# Design review: a nanobody against a GYD domain-containing protein

The target is a GYD domain-containing protein from a Deltaproteobacteria bacterium, and the binder is a nanobody. Residues are numbered sequentially along each chain as shown, not by an antibody scheme.

Target sequence: MPVYVSLLRFTQQGVEAVKEQGSRMDRIKEAYRAAGGELIAYYATRGRYDGIAVYRMKDDAAAAAFCLAIMSKGNVRSETMRAFEEAEYREILGNLPS

Starting binder sequence: QVQLQESGGGLVQAGGSLKLSCTASGLTSKLQEMGWFRQIARKKREFVASIILFVSFPNYLDSVKGRFIISRDDAKNTLYLQMNSLKPEDTAVYYCAADTAPGLFGGADEFDYWGQGTQVTVSS

The two are predicted to dock like this:
Amino acid sequence: MPVYVSLLRFTQQGVEAVKEQGSRMDRIKEAYRAAGGELIAYYATRGRYDGIAVYRMKDDAAAAAFCLAIMSKGNVRSETMRAFEEAEYREILGNLPS
Amino acid sequence: QVQLQESGGGLVQAGGSLKLSCTASGLTSKLQEMGWFRQIARKKREFVASIILFVSFPNYLDSVKGRFIISRDDAKNTLYLQMNSLKPEDTAVYYCAADTAPGLFGGADEFDYWGQGTQVTVSS
């Protein structure tokens, strides 16, 4: 399954709701599983972004639908990248035009 | 459209138990998360417990962990909250909530469907 990286920023609504999130962090993994994916890693961050999620989804459409559903709740916005694991990237490099 | 109907509230002495039920009807096949919230007058709805239906993963407010048990009967589209060792501070209106996609926060603002509430009163 393809890997994605989402960079998360809290909206003002999300900042106001963040205190309630702490007791429910364990459910975040299950939200990705309910969408048919797998959360690989999640980091809370400080600075320009408030969090980083690394996860697998079936394909680009599934990743997009998941990100849109999350953003529609109004607590976060995401910037999402398709990521390539080392083996995938080596294959891409091997197929570069000559 | 999803409709939620709670039942099972009432008056109970401290240390007692109650079991709340919430029956979902309508377009229930798209639901992915259901949960219980509670509200004391003039305060925000407080998360109590939720379950992500596909993976059957329960989550609890820390203060109810070990006392409350959330469960679901898929055949009846019914969510339960078994509340044991009740304390006066558990007195509230309890609401059933549901949604078609779990949010990252799991708070009340991320649930689209709500029941009308059932009163739970715990006497000291």

The structures and the verdicts on binding below are all computed estimates of interface quality; no experiment stands behind them.

## 1. D99Y

The first mutant changed one residue of the starting design, which served as the parent sequence. D99 sits in the binder's CDR3, where its negative charge formed a salt bridge with K73 on a target helix. The substitution put a large, uncharged aromatic ring there.

Tried D99Y: binding to the target was predicted to drop sharply, and the starting design stayed the parent. The modelled complex was too uncertain to say what Y99 touched. Tyrosine cannot replace aspartate's charge opposite a lysine, which probably explains at least part of the loss.

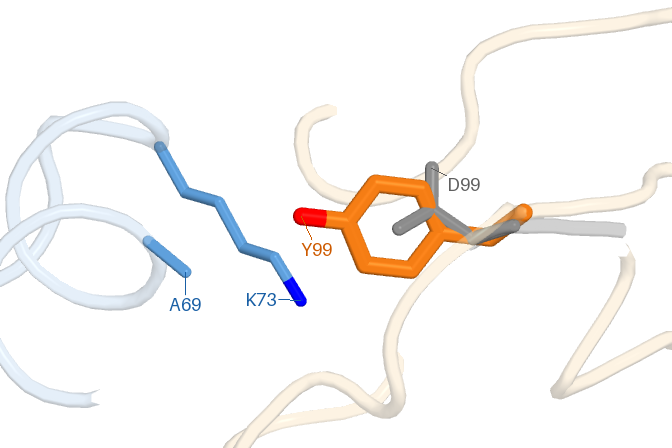
Close-up of D99Y near target residues A69 and K73, with the old side chain in gray, the new one in orange and the target in blue. In every panel, a dashed line is a polar contact in that particular model; only those that persist from model to model count as bonds in the text.

## 2. A101E

A101, also in CDR3, had a small side chain, and its backbone hydrogen-bonded to the target's K73. The substitution kept the position but added a longer, negatively charged side chain.

Variant A101E was annotated as affinity-lowering by prediction, a plain loss, so it was not carried forward. The backbone hydrogen bond to K73 survived, E101 packed against the target's A69, and the binder's F54 gained contact with A34. The extra contacts did not pay off. One plausible reason is that a charged side chain gains little beside a nonpolar alanine.

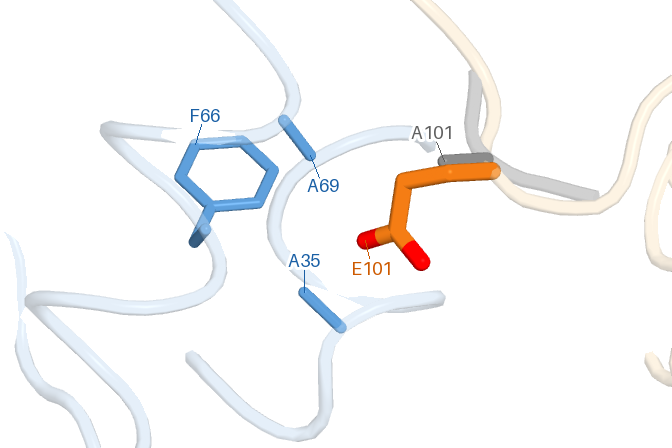
Close-up of A101E near target residues A35, F66 and A69.

## 3. D99S and G106D

This mutant made two substitutions in CDR3. D99 held the salt bridge with the target's K73, and G106 made a backbone hydrogen bond to R24, in a target loop. Serine is small and neutral; aspartate gives position 106 a charged side chain where there had been none.

Carrying D99S and G106D, the binder was predicted to form a far weaker interaction with the target than the parent sequence did, and the parent was kept. Neither new residue could be placed with confidence. Losing the charge at 99 fits the result, as it did for tyrosine, but the pair cannot show how much each substitution cost.

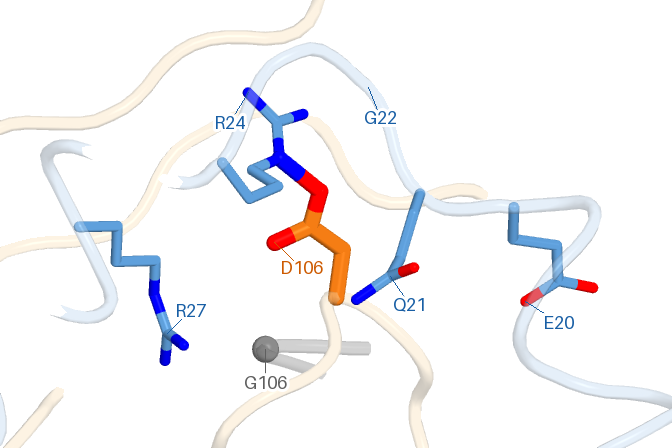
Close-up of G106D near target residues E20, Q21, G22, R24 and R27.

## 4. E110Q

E110, near the end of CDR3, was well connected: its backbone hydrogen-bonded to the target's K73, and its side chain packed on K73 and hydrogen-bonded to N75. Glutamine has nearly the same size and shape but no charge.

With E110Q in place, the binder was predicted to underperform the parent sequence by a wide margin, so E110 stayed. The contacts of Q110 could not be read reliably from the model. Because the two side chains differ mainly in charge, the likeliest reason is that a negative group is needed beside the lysine.

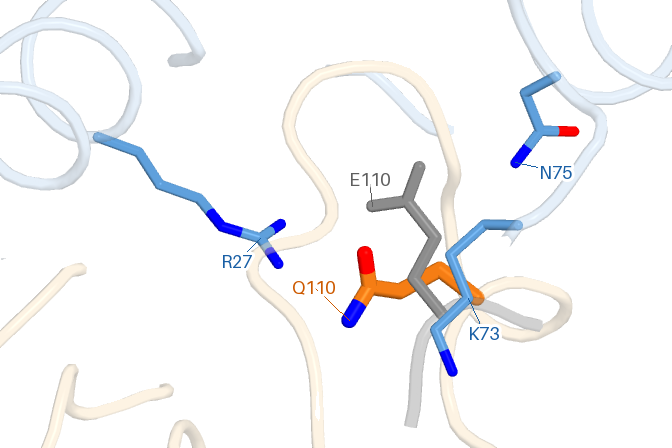
Close-up of E110Q near target residues R27, K73 and N75.

## 5. V55R and D109E

Here one substitution fell in CDR2 and one in CDR3. V55 packed on the target helix residues E30 and R33. D109 hydrogen-bonded to the target's Q13 and N75. Arginine brought a long positive side chain to a spot with one acidic and one basic neighbor; glutamate kept the charge of aspartate on a longer side chain.

Should the binder carry V55R and D109E, its affinity for the target was predicted to rise plainly, and this double mutant became the new parent sequence. E109 packed on Q13 and N75 and kept a hydrogen bond to N75, while R55 made only marginal contact with E30 and R33. Nearby, F54 gained packing on R33 and A34, and L104 gained V76 but gave up its backbone hydrogen bond to R27. Glutamate's extra reach may have helped, but the two substitutions were never separated.

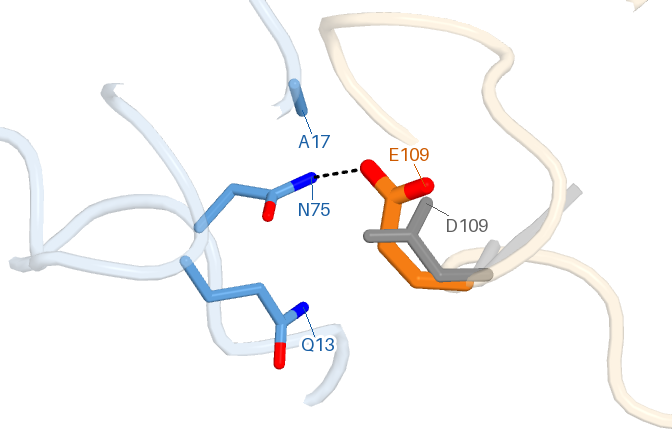
Close-up of D109E near target residues Q13, A17 and N75.

## 6. S56K

S56 lies in the binder's CDR2 and had no steady contact with the target. The substitution exchanged a small polar side chain for a long, positively charged one.

The binder bearing S56K was predicted to engage the target about as tightly as the parent sequence did, so the parent was left unchanged. K56 found no steady partner either. A side chain that does not meet the target has little to offer or to spoil, which would account for the flat result.

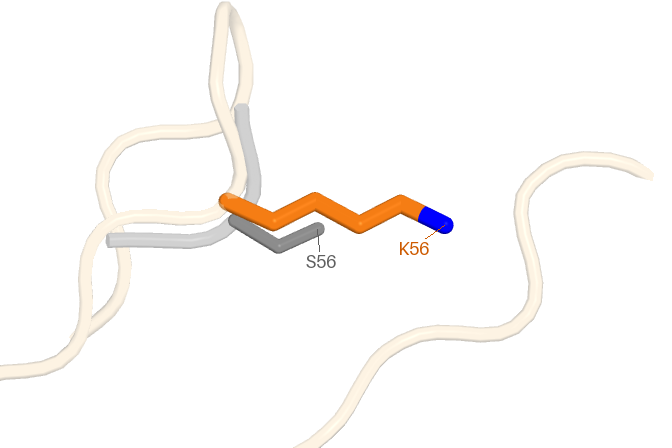
Close-up of S56K, where no target residue is close enough to be drawn.

## 7. A108I

A108 is in CDR3, between residues that do meet the target, but made no steady contact itself. Isoleucine is nonpolar too, only much bulkier.

Tried A108I: binding to the target was predicted to drop, and A108 was retained. I108 gained no steady contact, while two neighbors lost some: F57 no longer packed on the target's R27, nor L104 on V76. The added bulk may have shifted the loops around it, though the contacts show only the losses, not their cause.

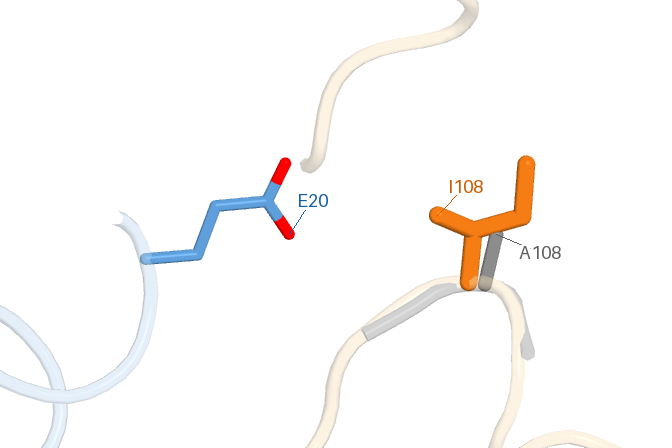
Close-up of A108I near target residue E20.

## 8. G107T

G107, one position earlier in CDR3, only grazed the target's R24. Threonine gave this position a compact side chain with both a methyl and a hydroxyl group.

Variant G107T was annotated as affinity-enhancing by prediction, a plain gain, and it became the new parent sequence, on top of V55R and D109E. T107 packed on E20, a target helix residue, and I52 picked up packing on A31. The backbone hydrogen bond from G106 to R24 was lost. The likely benefit is simple: a modest side chain made contact where glycine had none to offer.

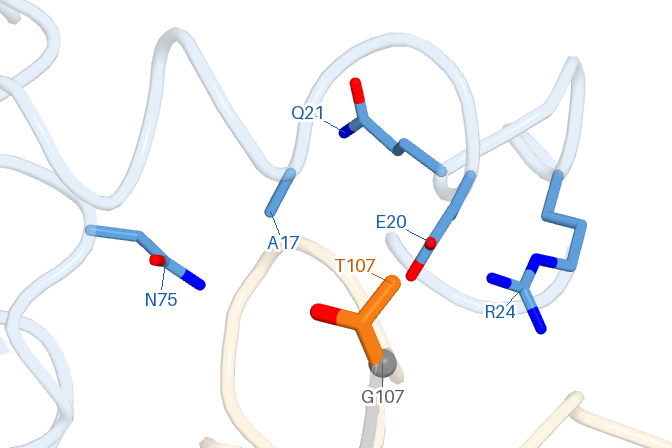
Close-up of G107T near target residues A17, E20, Q21, R24 and N75.

## 9. S50G

S50 sits at the start of CDR2 and made only slight contact with the target's R27. The substitution removed its side chain altogether.

Carrying S50G, the binder was predicted to form a weaker interaction with the target than the parent sequence did, so S50 was kept. G50 made no steady contact, and R55 lost its packing on E30. Glycine makes a chain more flexible, so CDR2 may have been held less firmly.

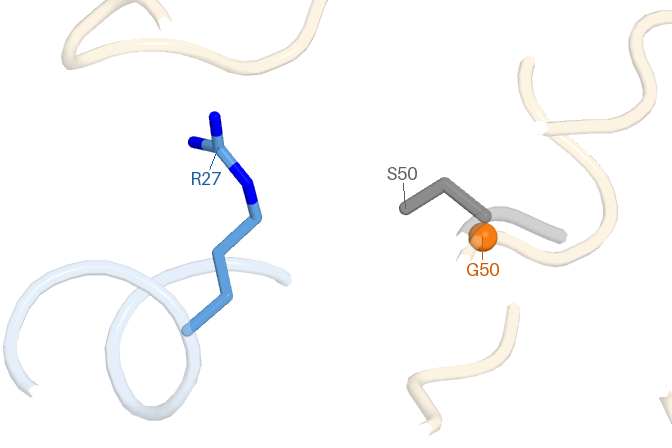
Close-up of S50G near target residue R27.

## 10. P102M

P102, in CDR3, packed on the target's A31. Methionine is also nonpolar, but longer and more flexible.

With P102M in place, the binder was predicted to match the parent sequence, which therefore stood. M102 packed on R27, E30 and A31, and Q32 gained both packing on A34 and a hydrogen bond to its backbone. Against that, F47 lost R24, and I52 lost R27 and A31. The new contacts seem to have been offset by those given up.

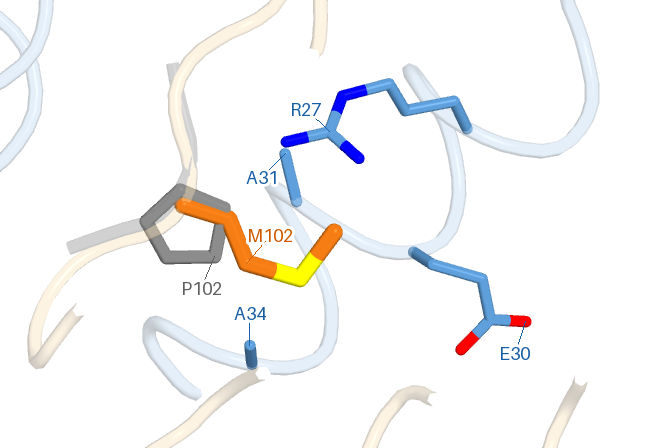
Close-up of P102M near target residues R27, E30, A31 and A34.

## 11. I52P and F105W

I52, in CDR2, packed on the target's R27, E30 and A31. F105, in CDR3, was the most buried-looking contact: it packed on F10, G14, A17, V18, Q21, N75 and V76, and its backbone hydrogen-bonded to R24. The mutant put a rigid proline at 52 and a larger aromatic at 105.

Should the binder carry I52P and F105W, its affinity for the target was predicted to fall steeply, and neither was carried forward. The model gave no trustworthy position for either residue. Tryptophan may be too large for a site that phenylalanine already fills, but proline could equally be to blame.

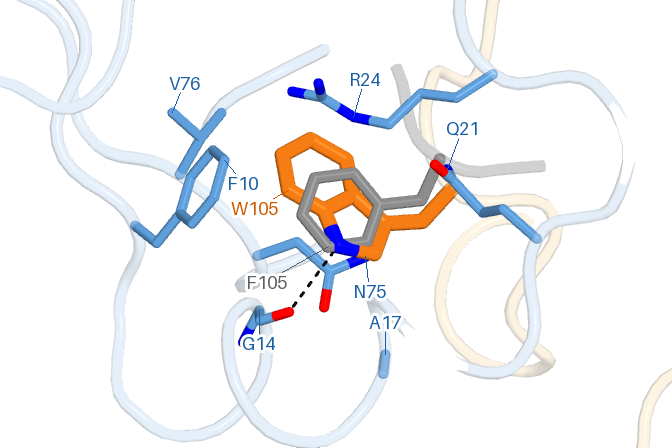
Close-up of F105W near target residues F10, G14, A17, Q21, R24, N75 and V76.

## 12. G106N

G106 now only brushed the target's R24 and R27. Asparagine supplied a polar, uncharged side chain.

The binder bearing G106N was predicted to engage the target far less tightly than the parent sequence did, so glycine stayed. This happened despite new contacts: N106 hydrogen-bonded to Q21 and R27 and packed on Q21, and T107 hydrogen-bonded to N75. F47 lost R24, and I52 lost R27 and A31. Glycine can adopt backbone shapes that other residues resist, so any side chain here may strain the loop.

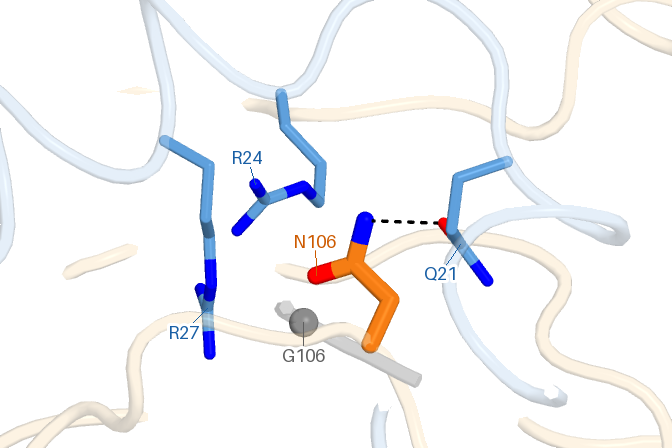
Close-up of G106N near target residues Q21, R24 and R27.

## 13. F105V

This mutant returned to F105 alone, with its broad packing and its backbone hydrogen bond to the target's R24. Valine is nonpolar but much smaller, and has no ring.

Tried F105V: binding to the target was predicted to drop sharply, and F105 was kept. V105 still packed on A17, Q21 and N75 but lost F10, G14, V18, V76 and the bond to R24. T107 gained contacts with A17 and N75, while R55, L104 and E109 each lost one. Valine is probably too small to fill the space.

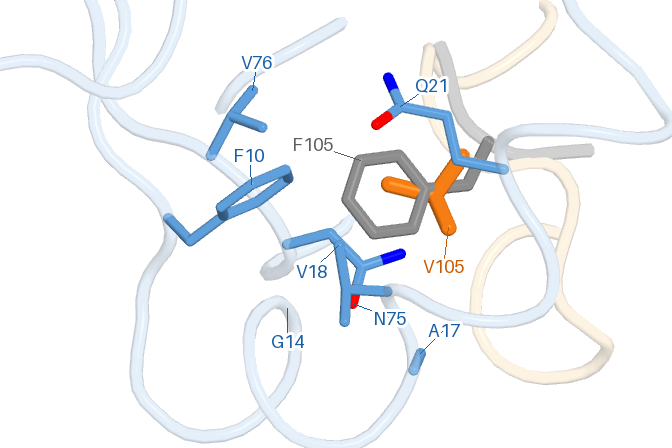
Close-up of F105V near target residues F10, G14, A17, V18, Q21, N75 and V76.

## 14. S50G and T107F

S50G came back, now paired with T107F. S50 touched the target's R27 lightly, and T107 packed on E20. Phenylalanine is far bulkier than threonine and entirely nonpolar.

Variant S50G with T107F was annotated as strongly affinity-lowering by prediction, and the parent sequence was unchanged. Neither new residue could be located reliably. S50G alone had cost less, so T107F probably added to the damage, perhaps because a large greasy ring suits the charged E20 poorly.

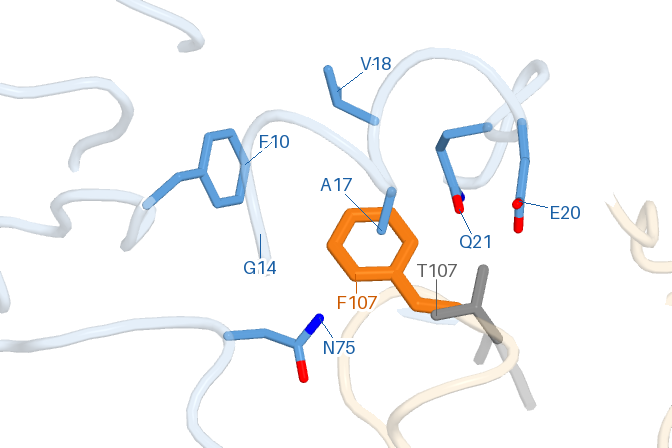
Close-up of T107F near target residues F10, G14, A17, V18, E20, Q21 and N75.

## 15. I52V and F105L

Both substitutions trimmed nonpolar side chains. I52 packed on the target's R27, E30 and A31; F105 had its wide set of contacts and the backbone bond to R24.

Carrying I52V and F105L, the binder was predicted to form a weaker interaction with the target than the parent sequence did, and it was set aside. V52 kept only E30. L105 kept F10, G14, A17 and N75 but lost V18, Q21, V76 and R24. A new salt bridge between K44 and E20 did not make up for this. Smaller side chains filling less space would explain the loss, though the pair leaves their shares unknown.

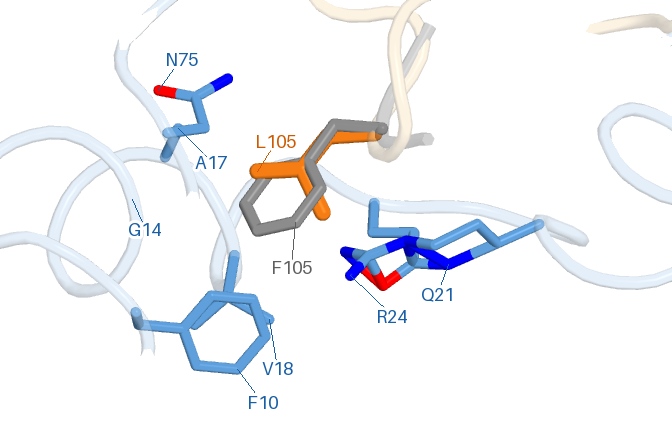
Close-up of F105L near target residues F10, G14, A17, V18, Q21, R24 and N75.

## 16. N59Q

N59, in CDR2, packed on the target's R27. Glutamine carries the same amide group on a longer side chain.

With N59Q in place, the binder was predicted to match the parent sequence, so N59 remained. Q59 packed on R27 and added a hydrogen bond to it. Other contacts shifted: Q32 bonded to the backbone of A34, while F47, I52 and F57 each lost one. Such similar chemistry would be expected to change little.

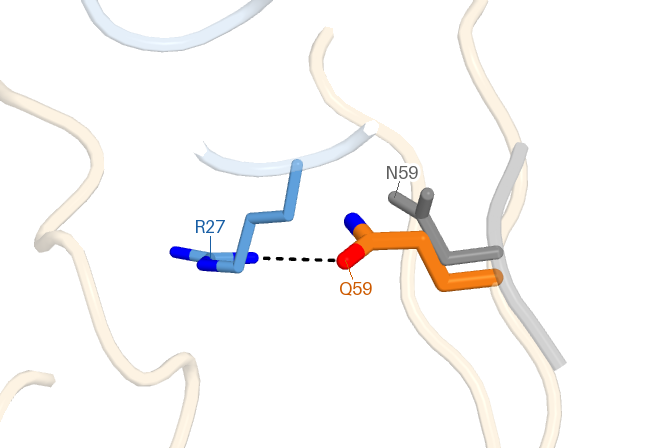
Close-up of N59Q near target residue R27.

## 17. A101K

A101 still relied on its backbone hydrogen bond to the target's K73. Lysine put a long, positively charged side chain at this position.

Should the binder carry A101K, its affinity for the target was predicted to fall steeply, and alanine was kept. K101 packed on A69, but the bond to K73 was gone, and I52 and F57 lost contacts too. Glutamate had also done worse here, so a long charged side chain seems unwelcome whatever its sign.

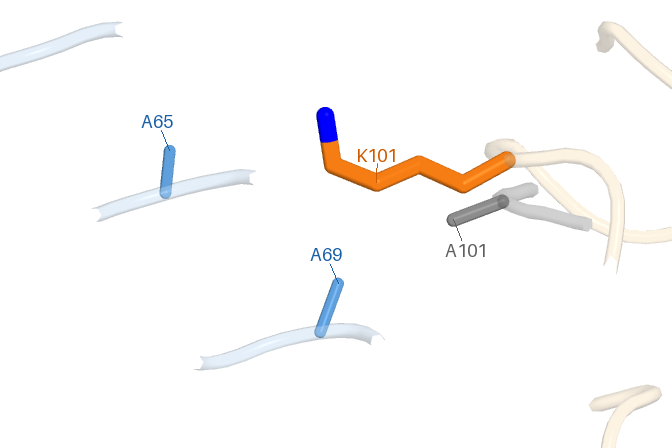
Close-up of A101K near target residues A65 and A69.

## The overall best

The best design was the parent sequence reached with G107T, carrying V55R, D109E and G107T. It was predicted to be far better than the starting design, with moderate confidence in its modelled interface.

Final binder sequence: QVQLQESGGGLVQAGGSLKLSCTASGLTSKLQEMGWFRQIARKKREFVASIILFRSFPNYLDSVKGRFIISRDDAKNTLYLQMNSLKPEDTAVYYCAADTAPGLFGTAEEFDYWGQGTQVTVSS

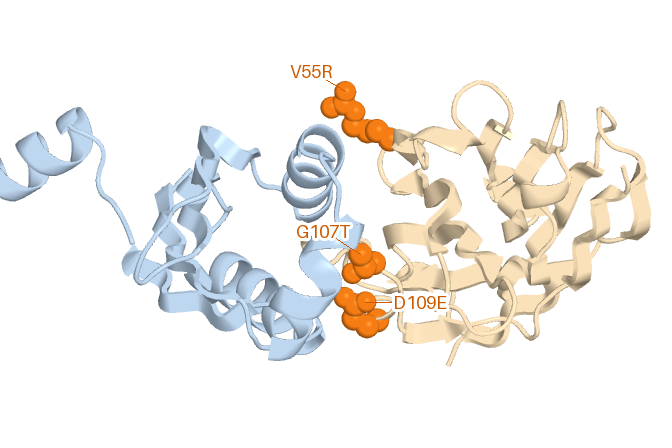
The whole final complex, with the target in pale blue, the binder in pale orange and the side chains that differ from the start as orange spheres.

## What this target wants from a binder

The predictions favor a large aromatic side chain at F105, set among F10, A17, V18 and V76 of the target. Valine alone was much worse, and the pairs containing leucine or tryptophan also lost. L104 adds nonpolar packing on I70 and V76.

They also favor negative charge around the target's K73. E110 should keep its charge. D99 mattered in the starting design, although in the final model it is D112 that bridges K73. E33 pairs with R27.

Small residues are favored at A101 and G106, and threonine at 107, where it meets E20. R55 and E109 are worth keeping together, since their separate value is unknown; in the final model R55 pairs with E30 but lies near the like-charged R33. I52 packs on R27, E30 and A31, but was never tested alone.

S56K, P102M and N59Q were predicted to be neutral, so those positions look more tolerant. The changes to avoid are losing charge near K73, shrinking F105, adding side chains at G106, adding bulk at A108 and replacing S50 with glycine.